# Swapping side chains on a nanobody against a RelE/ParE toxin

The target was a type II toxin-antitoxin system RelE/ParE family toxin from Verrucomicrobiae.

Target sequence: MTVEFLDEARWELEEAALWYESREPGLGQRFAREVARVVERIAAHPLLWRERPGGWRRVNCPVFPYQVAYFIRDETIYIAAVAHSHRRPGYWAPRMRP

Starting nanobody, numbered sequentially along the chain: QVQLQESGGGLVMTGGSLRLSCAVSGRTFILEKVAWFRQAPGKEREFVSGMVLGDGSTYSADSVKDRFTISRDKTKNTVYLQMNSLKPEDTAVYYCAASLSPDIDKLSKLSSYFYWGQGTQVTVSS

The predicted pose of the binder on its target:
């Protein structure tokens, strides 16, 4: 099963990484590595996390206050958001429309 | 955003050489690995050669390890694939890809790469 980032999720990842890097050298890189490991877990076990109303799933990052939201369509895993934990859950739902 | 752009593909005779380039631009500090993959018509995309950017470690698929060499020019943010002794079996679209994880055990895994170029065609004729 392949993995694809939606453009909005890619932008969120890069903006967050830039913000963390501005706070401390190397911190943005650590953030990006943590997201990558979460996405690798999703790719290995795409059905492990509960599907929510709206058809998406989410995985908490273990250290950073972020969540990775995804959905599965046509045997492809789509990363819908790299979202700060304080943002409204499900705000990425409009991104899931074909 | 991080962007990858391949160049250097083309038509070459069996036994010839080509050098592919992958220009990496944007916020590149998050990138940990760069790899070349290839896809022939009707086949799955397969790993060719990859590099861990932090320490320069490289690995190549057994089918190409004696003929292809991956390298990097840090000053140009460019990764190269030198392809020697080309065979018709090497005909494919070649893709540059980048990963956010330094894990060398996953260097050849497609799911480890989140950034992809558009590909460059390599055709090796008899």
């Amino acid at each position: 099963m392949t993995v694809e980032f939606l453009d909005e999720a890619r932008w969120e990842l890069e903006e967050a990484a830039l913000w963390y890097e501005s706070r401390e050298p190397g911190l943005g890189q650590r953030f990006a590595r943590e997201v990558a490991r979460v996405v690798e877990r999703i790719a290995a076990h795409p059905l492990l996390w509960r599907e929510r109303p709206g058809g998406w799933r989410r995985v908490n990052c273990p250290v950073f206050p972020y969540q990775v939201a995804y959905f599965i369509r046509d045997e492809t895993i789509y990363i819908a958001a790299v979202a700060h934990s304080h943002r409204r859950p499900g705000y990425w739902a409009p991104r899931m429309r074909p | 955003q991080v962007q990858l752009q391949e160049s250097g593909g083309g038509l070459v005779m069996t036994g010839g050489s080509l050098r592919l380039s992958c220009a990496v631009s944007g916020r590149t500090f998050i990138l940990e690995k760069v790899a070349w993959f290839r896809q022939a018509p009707g086949k799955e995309r397969e790993f060719v050669s990859g590099m861990v950017l932090g320490d320069g470690s490289t690995y190549s698929a057994d089918s190409v390890k004696d003929r292809f060499t991956i390298s990097r020019d840090k000053t140009k943010n460019t990764v190269y694939l030198q392809m020697n002794s080309l065979k018709p079996e090497d005909t494919a679209v070649y893709y540059c890809a980048a990963s956010l994880s330094p894990d060398i055990d996953k260097l050849s895994k497609l799911s480890s790469y989140f950034y992809w170029g558009q590909g460059t065609q390599v055709t090796v004729s008899s």

All structures and effects on binding here were computed, so they are a model's plausible guesses rather than measurements.

## Trial 1: S101Y

The starting design served as the first reference. Its Ser101, in CDR3, only grazed the target's Ala36 and Glu40. S101Y made what was likely a poorer binder than the reference. The tyrosine lay against both residues and binder Asp103 gained a salt bridge to target Arg37, but binder Ser112 lost its hydrogen bond to Glu40. The ring may have been too bulky here.

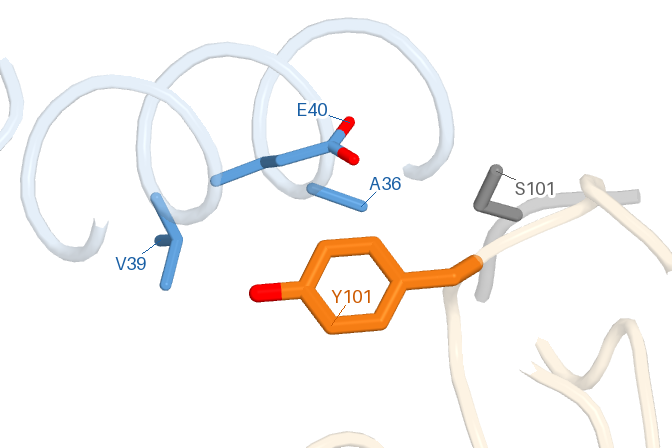
S101Y beside target Ala36, Val39 and Glu40, with the old side chain gray, the new one orange and target residues blue. Dashes in these pictures mark polar contacts in a single prediction; the text follows the consensus of the predictions, so the two can differ.

## Trial 2: F29Y and S112Y

In CDR1, Phe29 nestled among the target's Ala17, Leu18, Glu21 and Gly28, while CDR3's Ser112 hydrogen-bonded to target Glu40. For F29Y with S112Y, predicted binding was lower. Tyr29 held only Glu21, and Tyr112 touched Glu40 without a hydrogen bond. Either loss could have been responsible.

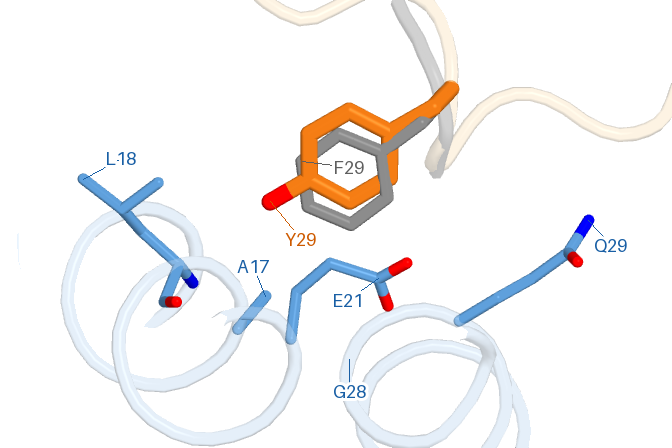
F29Y with target Ala17, Leu18, Glu21 and Gly28.

## Trial 3: F29E

This swap put a carboxylate in place of the binder's Phe29 ring, beside target Ala17, Leu18, Glu21 and Gly28. The binder was predicted to underperform the reference by a wide margin. Glu29 found no stable contact, the pose shifted, and binder Glu32 lost its salt bridge to target Arg33. A largely nonpolar patch edged by a glutamate probably made a poor home for a negative charge.

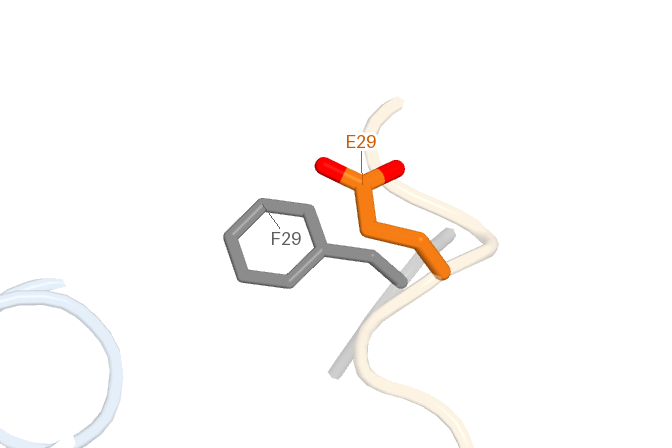
F29E, with the old binder laid onto the new pose.

## Trial 4: R27T

Arg27, in CDR1, leaned on the target's Leu18. R27T gave a likely better binder, which became the reference. Thr27 kept the Leu18 contact and also touched and hydrogen-bonded to target Glu14, although binder Ser112 lost its bond to target Glu40. A short polar group may have been better placed to meet Glu14 than the long, flexible arginine, despite arginine's complementary charge.

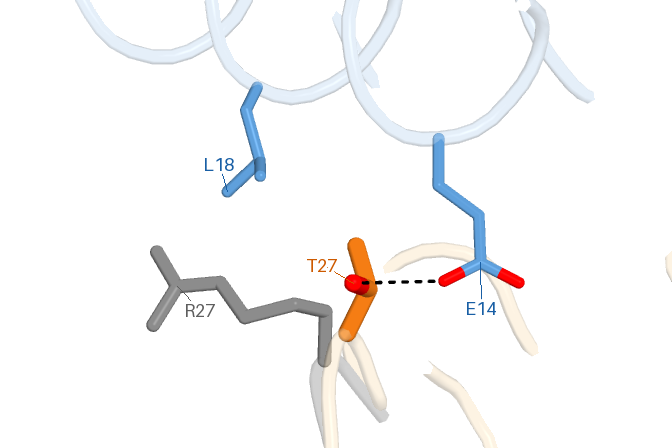
R27T beside target Glu14 and Leu18.

## Trial 5: S101N and F114V

The binder's Ser101 now hydrogen-bonded to target Glu40. Phe114, also in CDR3, sat against target Phe5, Ala36 and Val39, with a backbone hydrogen bond to Arg10. For S101N with F114V, predicted binding held steady, and the reference stayed. Both hydrogen bonds survived, but Val114's side chain reached only Phe5. Binder Leu100 settled against target Ala32, perhaps offsetting the lost packing.

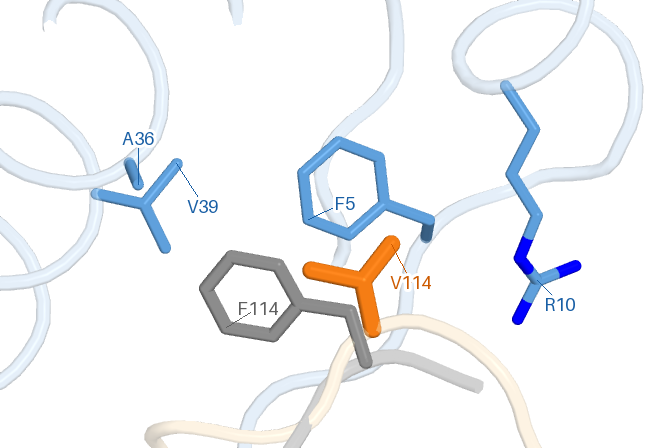
F114V with target Phe5, Arg10, Ala36 and Val39.

## Trial 6: F29H and L100I

The binder's Phe29 covered target Ala17, Leu18, Glu21, Gly28 and Gln29, while CDR3's Leu100 only brushed target Leu13, Ala32, Arg33 and Ala36. With F29H and L100I, the binder was predicted to fall far short of the reference. His29 retained only Glu21, Ile100 met Ala36, and binder Lys106 left target Glu40. The smaller, more polar histidine probably suited the patch poorly, though its effect was not isolated.

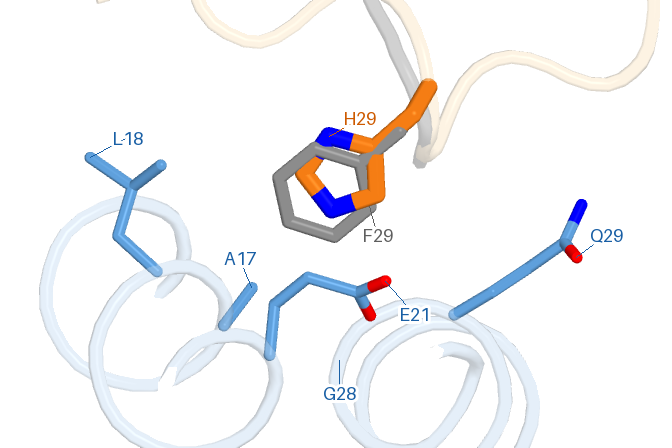
F29H near target Ala17, Leu18, Glu21, Gly28 and Gln29.

## Trial 7: L100T and Y115W

The binder's Leu100 sat loosely near target Ala32, and CDR3's Tyr115 lay against target Arg10 and Glu14, hydrogen-bonding to the latter. L100T with Y115W yielded a likely better binder, and both swaps were carried forward.

Thr100 touched Ala32 and hydrogen-bonded to its backbone, which a leucine side chain cannot do. Trp115 kept the tyrosine's contacts and extended its larger ring to target Leu13. Binder Ser111 also met target Val3, and binder Ser112 regained its bond to target Glu40. Either swap, or both, could have supplied the gain.

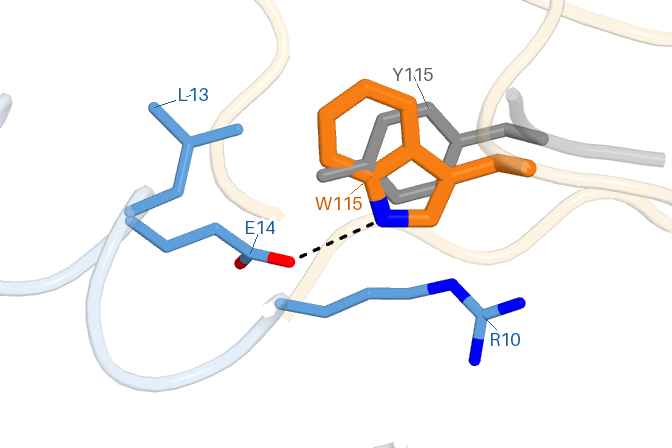
Y115W beside target Arg10, Leu13 and Glu14.

## Trial 8: T100V and W115Y

These swaps removed the binder's Thr100 hydroxyl from beside target Ala32 and its Trp115 indole from target Arg10, Leu13 and Glu14. For the pair, modelled binding was lower. Val100 touched target Ala32 and Ala36 without the backbone hydrogen bond, and Tyr115 fell short of Leu13. This supported the value of the newly acquired contacts without separating them.

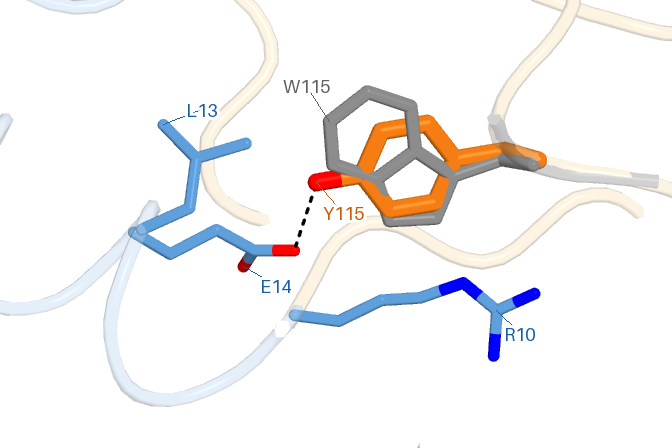
W115Y beside target Arg10, Leu13 and Glu14.

## Trial 9: K106L

Lys106, in CDR3, rested against the target's Glu40. With K106L, the binder was expected to perform like the reference, which was retained. Leucine made the same contact, while binder Ser112 lost its hydrogen bond to Glu40. The lysine's positive charge apparently contributed little, even beside an acidic residue.

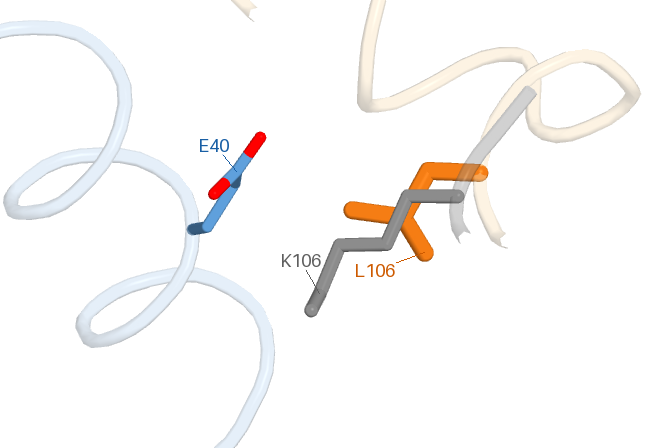
K106L next to target Glu40.

## Trial 10: K106Y and S111R

Within CDR3, Lys106 touched target Glu40 and Ser111 touched target Val3. K106Y with S111R produced a likely poorer binder than the reference. Both contacts persisted, and Arg111 also reached target Ala43, so the contacts did not explain the decline.

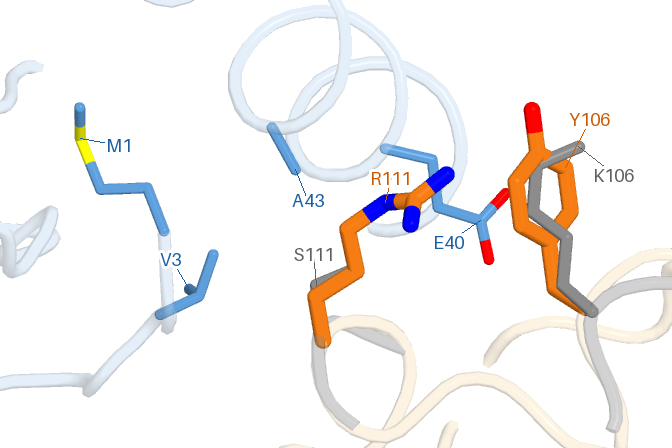
S111R and K106Y with target Met1, Val3, Glu40 and Ala43.

## Trial 11: T100W and S111Y

The binder's Thr100 bonded to the backbone of target Ala32, and its Ser111 sat by target Val3. For T100W with S111Y, computed binding was far lower. Trp100 spread across target Phe5, Leu13, Ala32, Val35, Ala36 and Val39 but gave up the hydrogen bond. Tyr111 moved to target Thr2, and binder Phe114 lost Ala36. The indole may have crowded a surface that Phe114 already used.

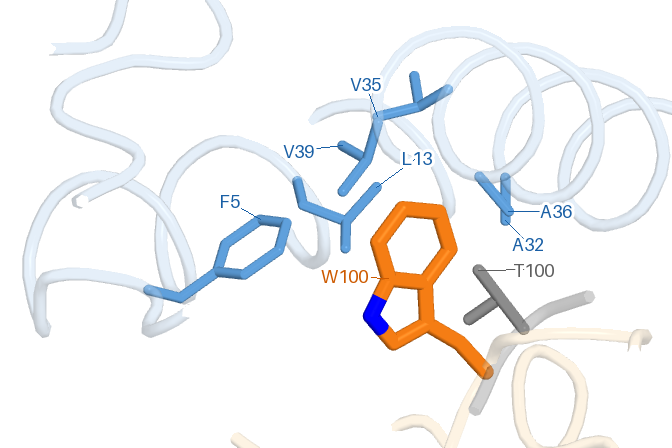
T100W among target Phe5, Leu13, Ala32, Val35, Ala36 and Val39.

## Trial 12: S101R and S111P

The binder's Ser101 hydrogen-bonded to target Glu40, and its Ser111 contacted target Val3. With S101R and S111P, the binder was predicted to underperform the reference severely. It adopted a different pose, with Arg101 against target Glu14 and Pro111 just skimming target Leu18. Arginine's bulk or proline's restricted backbone may have disfavored the original CDR3 fit.

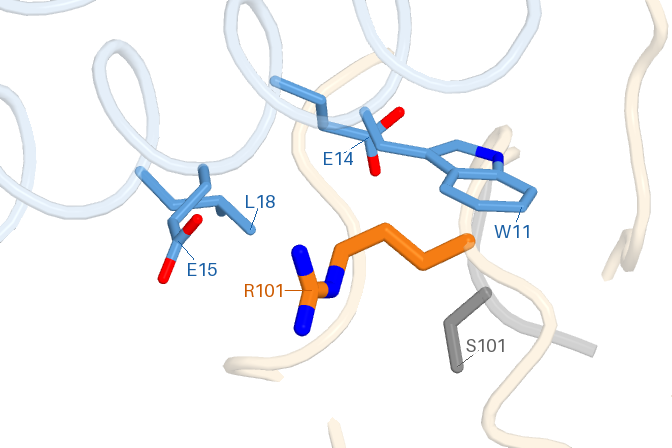
S101R near target Trp11, Glu14, Glu15 and Leu18, with the old binder laid onto the new pose.

## Trial 13: P102D and S111Y

In CDR3, Pro102 lay against target Arg33 and Ser111 against target Val3. P102D with S111Y left the binder likely on par with the reference, and neither was kept. Asp102 formed salt bridges with target Arg33 and Arg37, while Tyr111 touched target Val3, Glu40 and Ala43. Surface salt bridges often barely repay the cost of shedding water, which might explain the lack of gain. The tolerance of Tyr111 here also pointed toward Trp100 as the problem in trial 11.

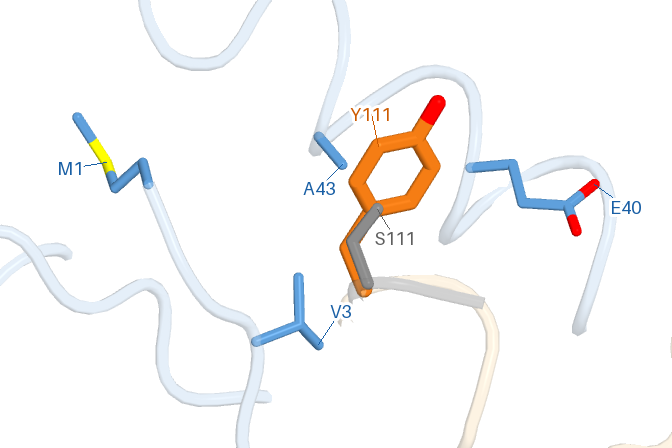
S111Y with target Met1, Val3, Glu40 and Ala43.

## Trial 14: S101D

This swap replaced the binder's Ser101, hydrogen-bonded to target Glu40, with a small acid. For S101D, predicted binding was steady, and the reference stood. Asp101 only grazed target Ala36, and neither it nor binder Ser112 bonded to Glu40. Those bonds seemed dispensable, although a new one between binder Gln1 and target Trp11 may have compensated.

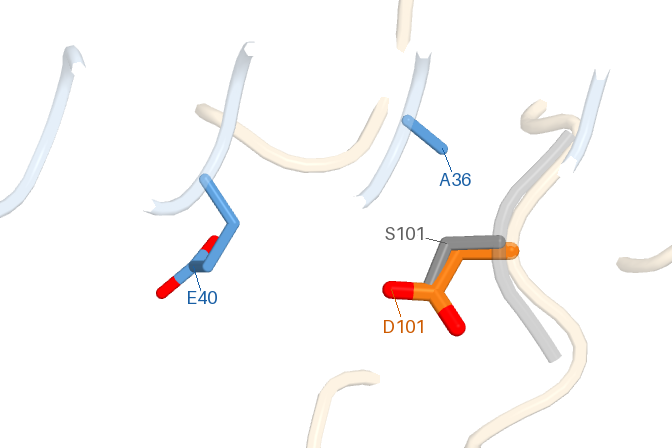
S101D beside target Ala36 and Glu40.

## Trial 15: T27N and K106S

The binder's Thr27 touched target Glu14 and Leu18, hydrogen-bonding to the former, while its Lys106 rested on target Glu40. With T27N and K106S, the binder was predicted to outperform the reference, and it took over that role. Asn27 kept only the hydrogen bond, Ser106 scarcely reached Glu40, and binder Ser112 lost its bond there. These sparser contacts did not account for the gain, and neither swap could be credited alone.

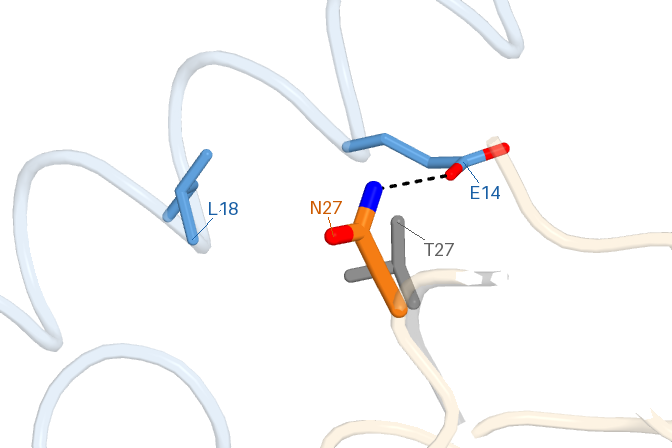
T27N beside target Glu14 and Leu18.

## Trial 16: E32Q and T100L

CDR1's Glu32 hydrogen-bonded to target Gln29 and formed a salt bridge with target Arg33, while binder Thr100 bonded to the backbone of target Ala32. E32Q with T100L made what was likely a far poorer binder than the reference. Neutral Gln32 barely reached either partner. Leu100 touched target Leu13, Ala32 and Ala36 but lacked the hydrogen bond. Nonpolar contact apparently could not replace the lost polar interactions.

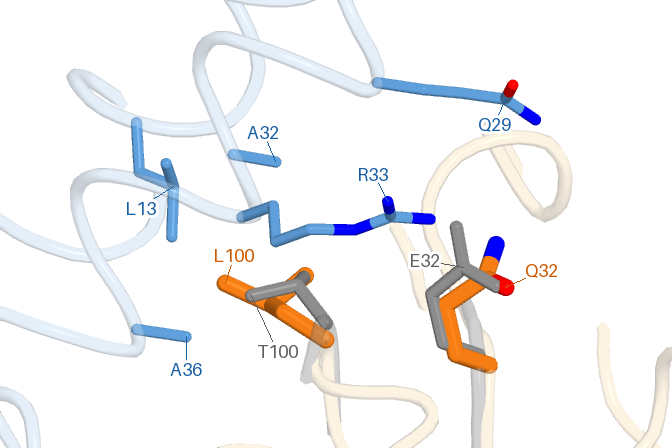
T100L and E32Q with target Leu13, Gln29, Ala32, Arg33 and Ala36.

## Trial 17: E32M and S101N

The binder's Glu32 engaged target Gln29 and Arg33, and its Ser101 bonded to target Glu40. For E32M with S101N, expected binding was lower. Met32 touched Gln29 with neither hydrogen bond nor salt bridge, and Asn101 only brushed target Ala36 and Glu40. Because small polar replacements for Ser101 had been tolerated earlier, losing the Glu32 carboxylate was the likelier cause.

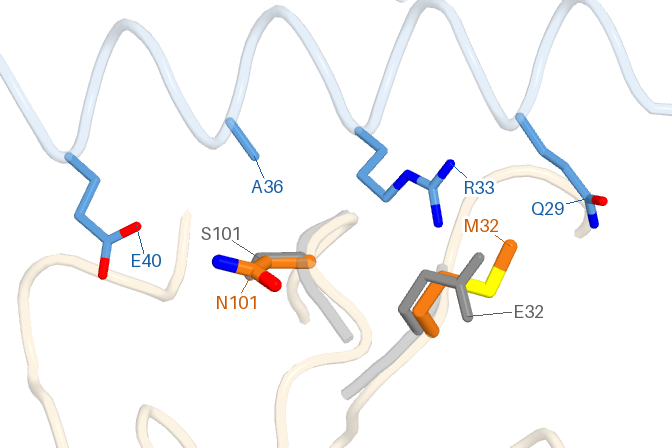
E32M and S101N with target Gln29, Arg33, Ala36 and Glu40.

## Trial 18: F29M and S111D

The binder's Phe29 sat among target Ala17, Leu18, Glu21 and Gly28, and its Ser111 met target Val3. With F29M and S111D, the binder was predicted to trail far behind the reference. Met29 kept only Glu21 and added a backbone hydrogen bond to target Gln29. Asp111 touched target Val3 and Ala43, and binder Asn27 lost its bond to target Glu14. A flexible hydrophobic chain seemed a poor substitute for the flat ring, though Asp111 may have contributed.

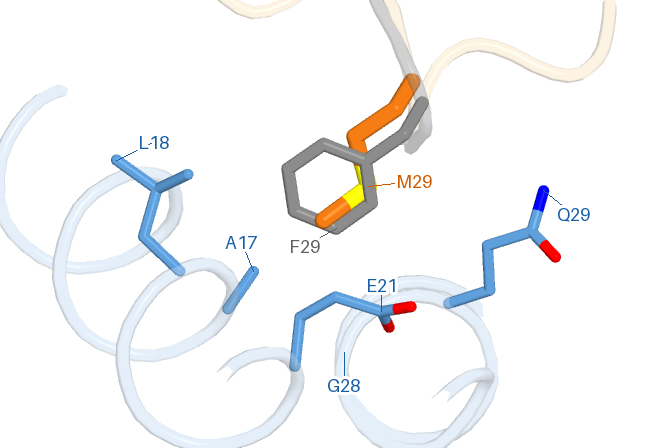
F29M near target Ala17, Leu18, Glu21, Gly28 and Gln29.

## Trial 19: F114W and W115K

The binder's Phe114 contacted target Phe5, Ala36 and Val39, and its Trp115 covered target Arg10, Leu13 and Glu14. F114W with W115K gave a likely much poorer binder than the reference. Trp114 kept Phe5 but took over Trp115's partners, abandoning Ala36, Val39 and the backbone bond to Arg10. Lys115 placed a positive charge near that arginine. Lost packing and charge repulsion plausibly both mattered.

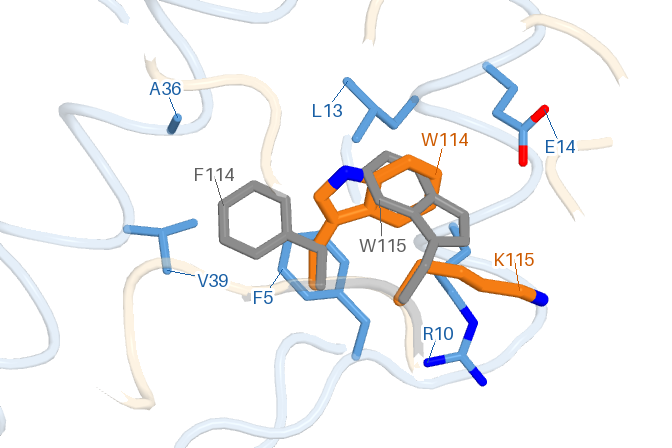
F114W and W115K with target Phe5, Arg10, Leu13, Glu14, Ala36 and Val39.

## The final design and what the target favored

The best design came from trial 15 and was predicted to bind far better than the start, with a confidently modelled interface. Its net swaps were R27N, L100T, K106S and Y115W.

Final sequence: QVQLQESGGGLVMTGGSLRLSCAVSGNTFILEKVAWFRQAPGKEREFVSGMVLGDGSTYSADSVKDRFTISRDKTKNTVYLQMNSLKPEDTAVYYCAASTSPDIDSLSKLSSYFWWGQGTQVTVSS

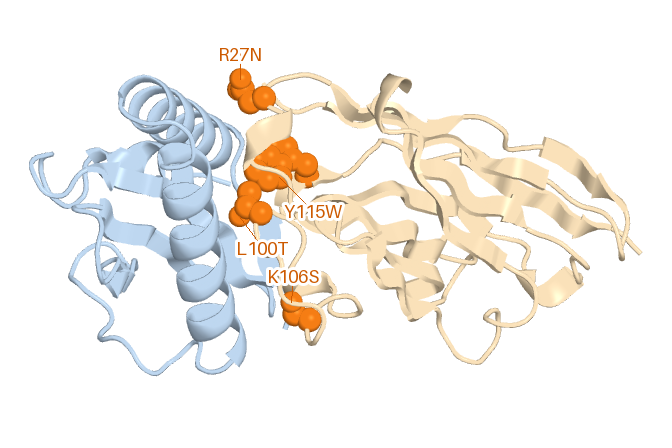
The final complex, with the target pale blue, the binder pale orange and side chains that differ from the start as orange spheres.

The predictions favored aromatic anchors on the target's helices. Binder Phe29 suited the patch of target Ala17, Leu18, Glu21 and Gly28, and every design that replaced it fared worse. Binder Trp115 spanned target Arg10, Leu13 and Glu14, while neighboring Phe114 covered target Phe5, Ala36 and Val39, although valine was tolerated there in one paired swap.

Around these anchors, the favored side chains were polar: a short hydrogen-bond donor at binder position 27 for target Glu14, glutamate at binder position 32 for target Gln29 and Arg33, and threonine at binder position 100 for the backbone of target Ala32. The benefit of Thr100 was never separated from that of Trp115, nor that of Asn27 from Ser106. Binder position 101 did best with small polar residues, and position 106 needed no positive charge.

The predictions argued against bulk at binder positions 100 and 101, an acid at 29, a neutral residue at 32 and a lysine at 115, though much of that evidence came from paired swaps. Extra contacts toward target Arg37, Glu40 and Ala43 were not enough to improve predicted binding.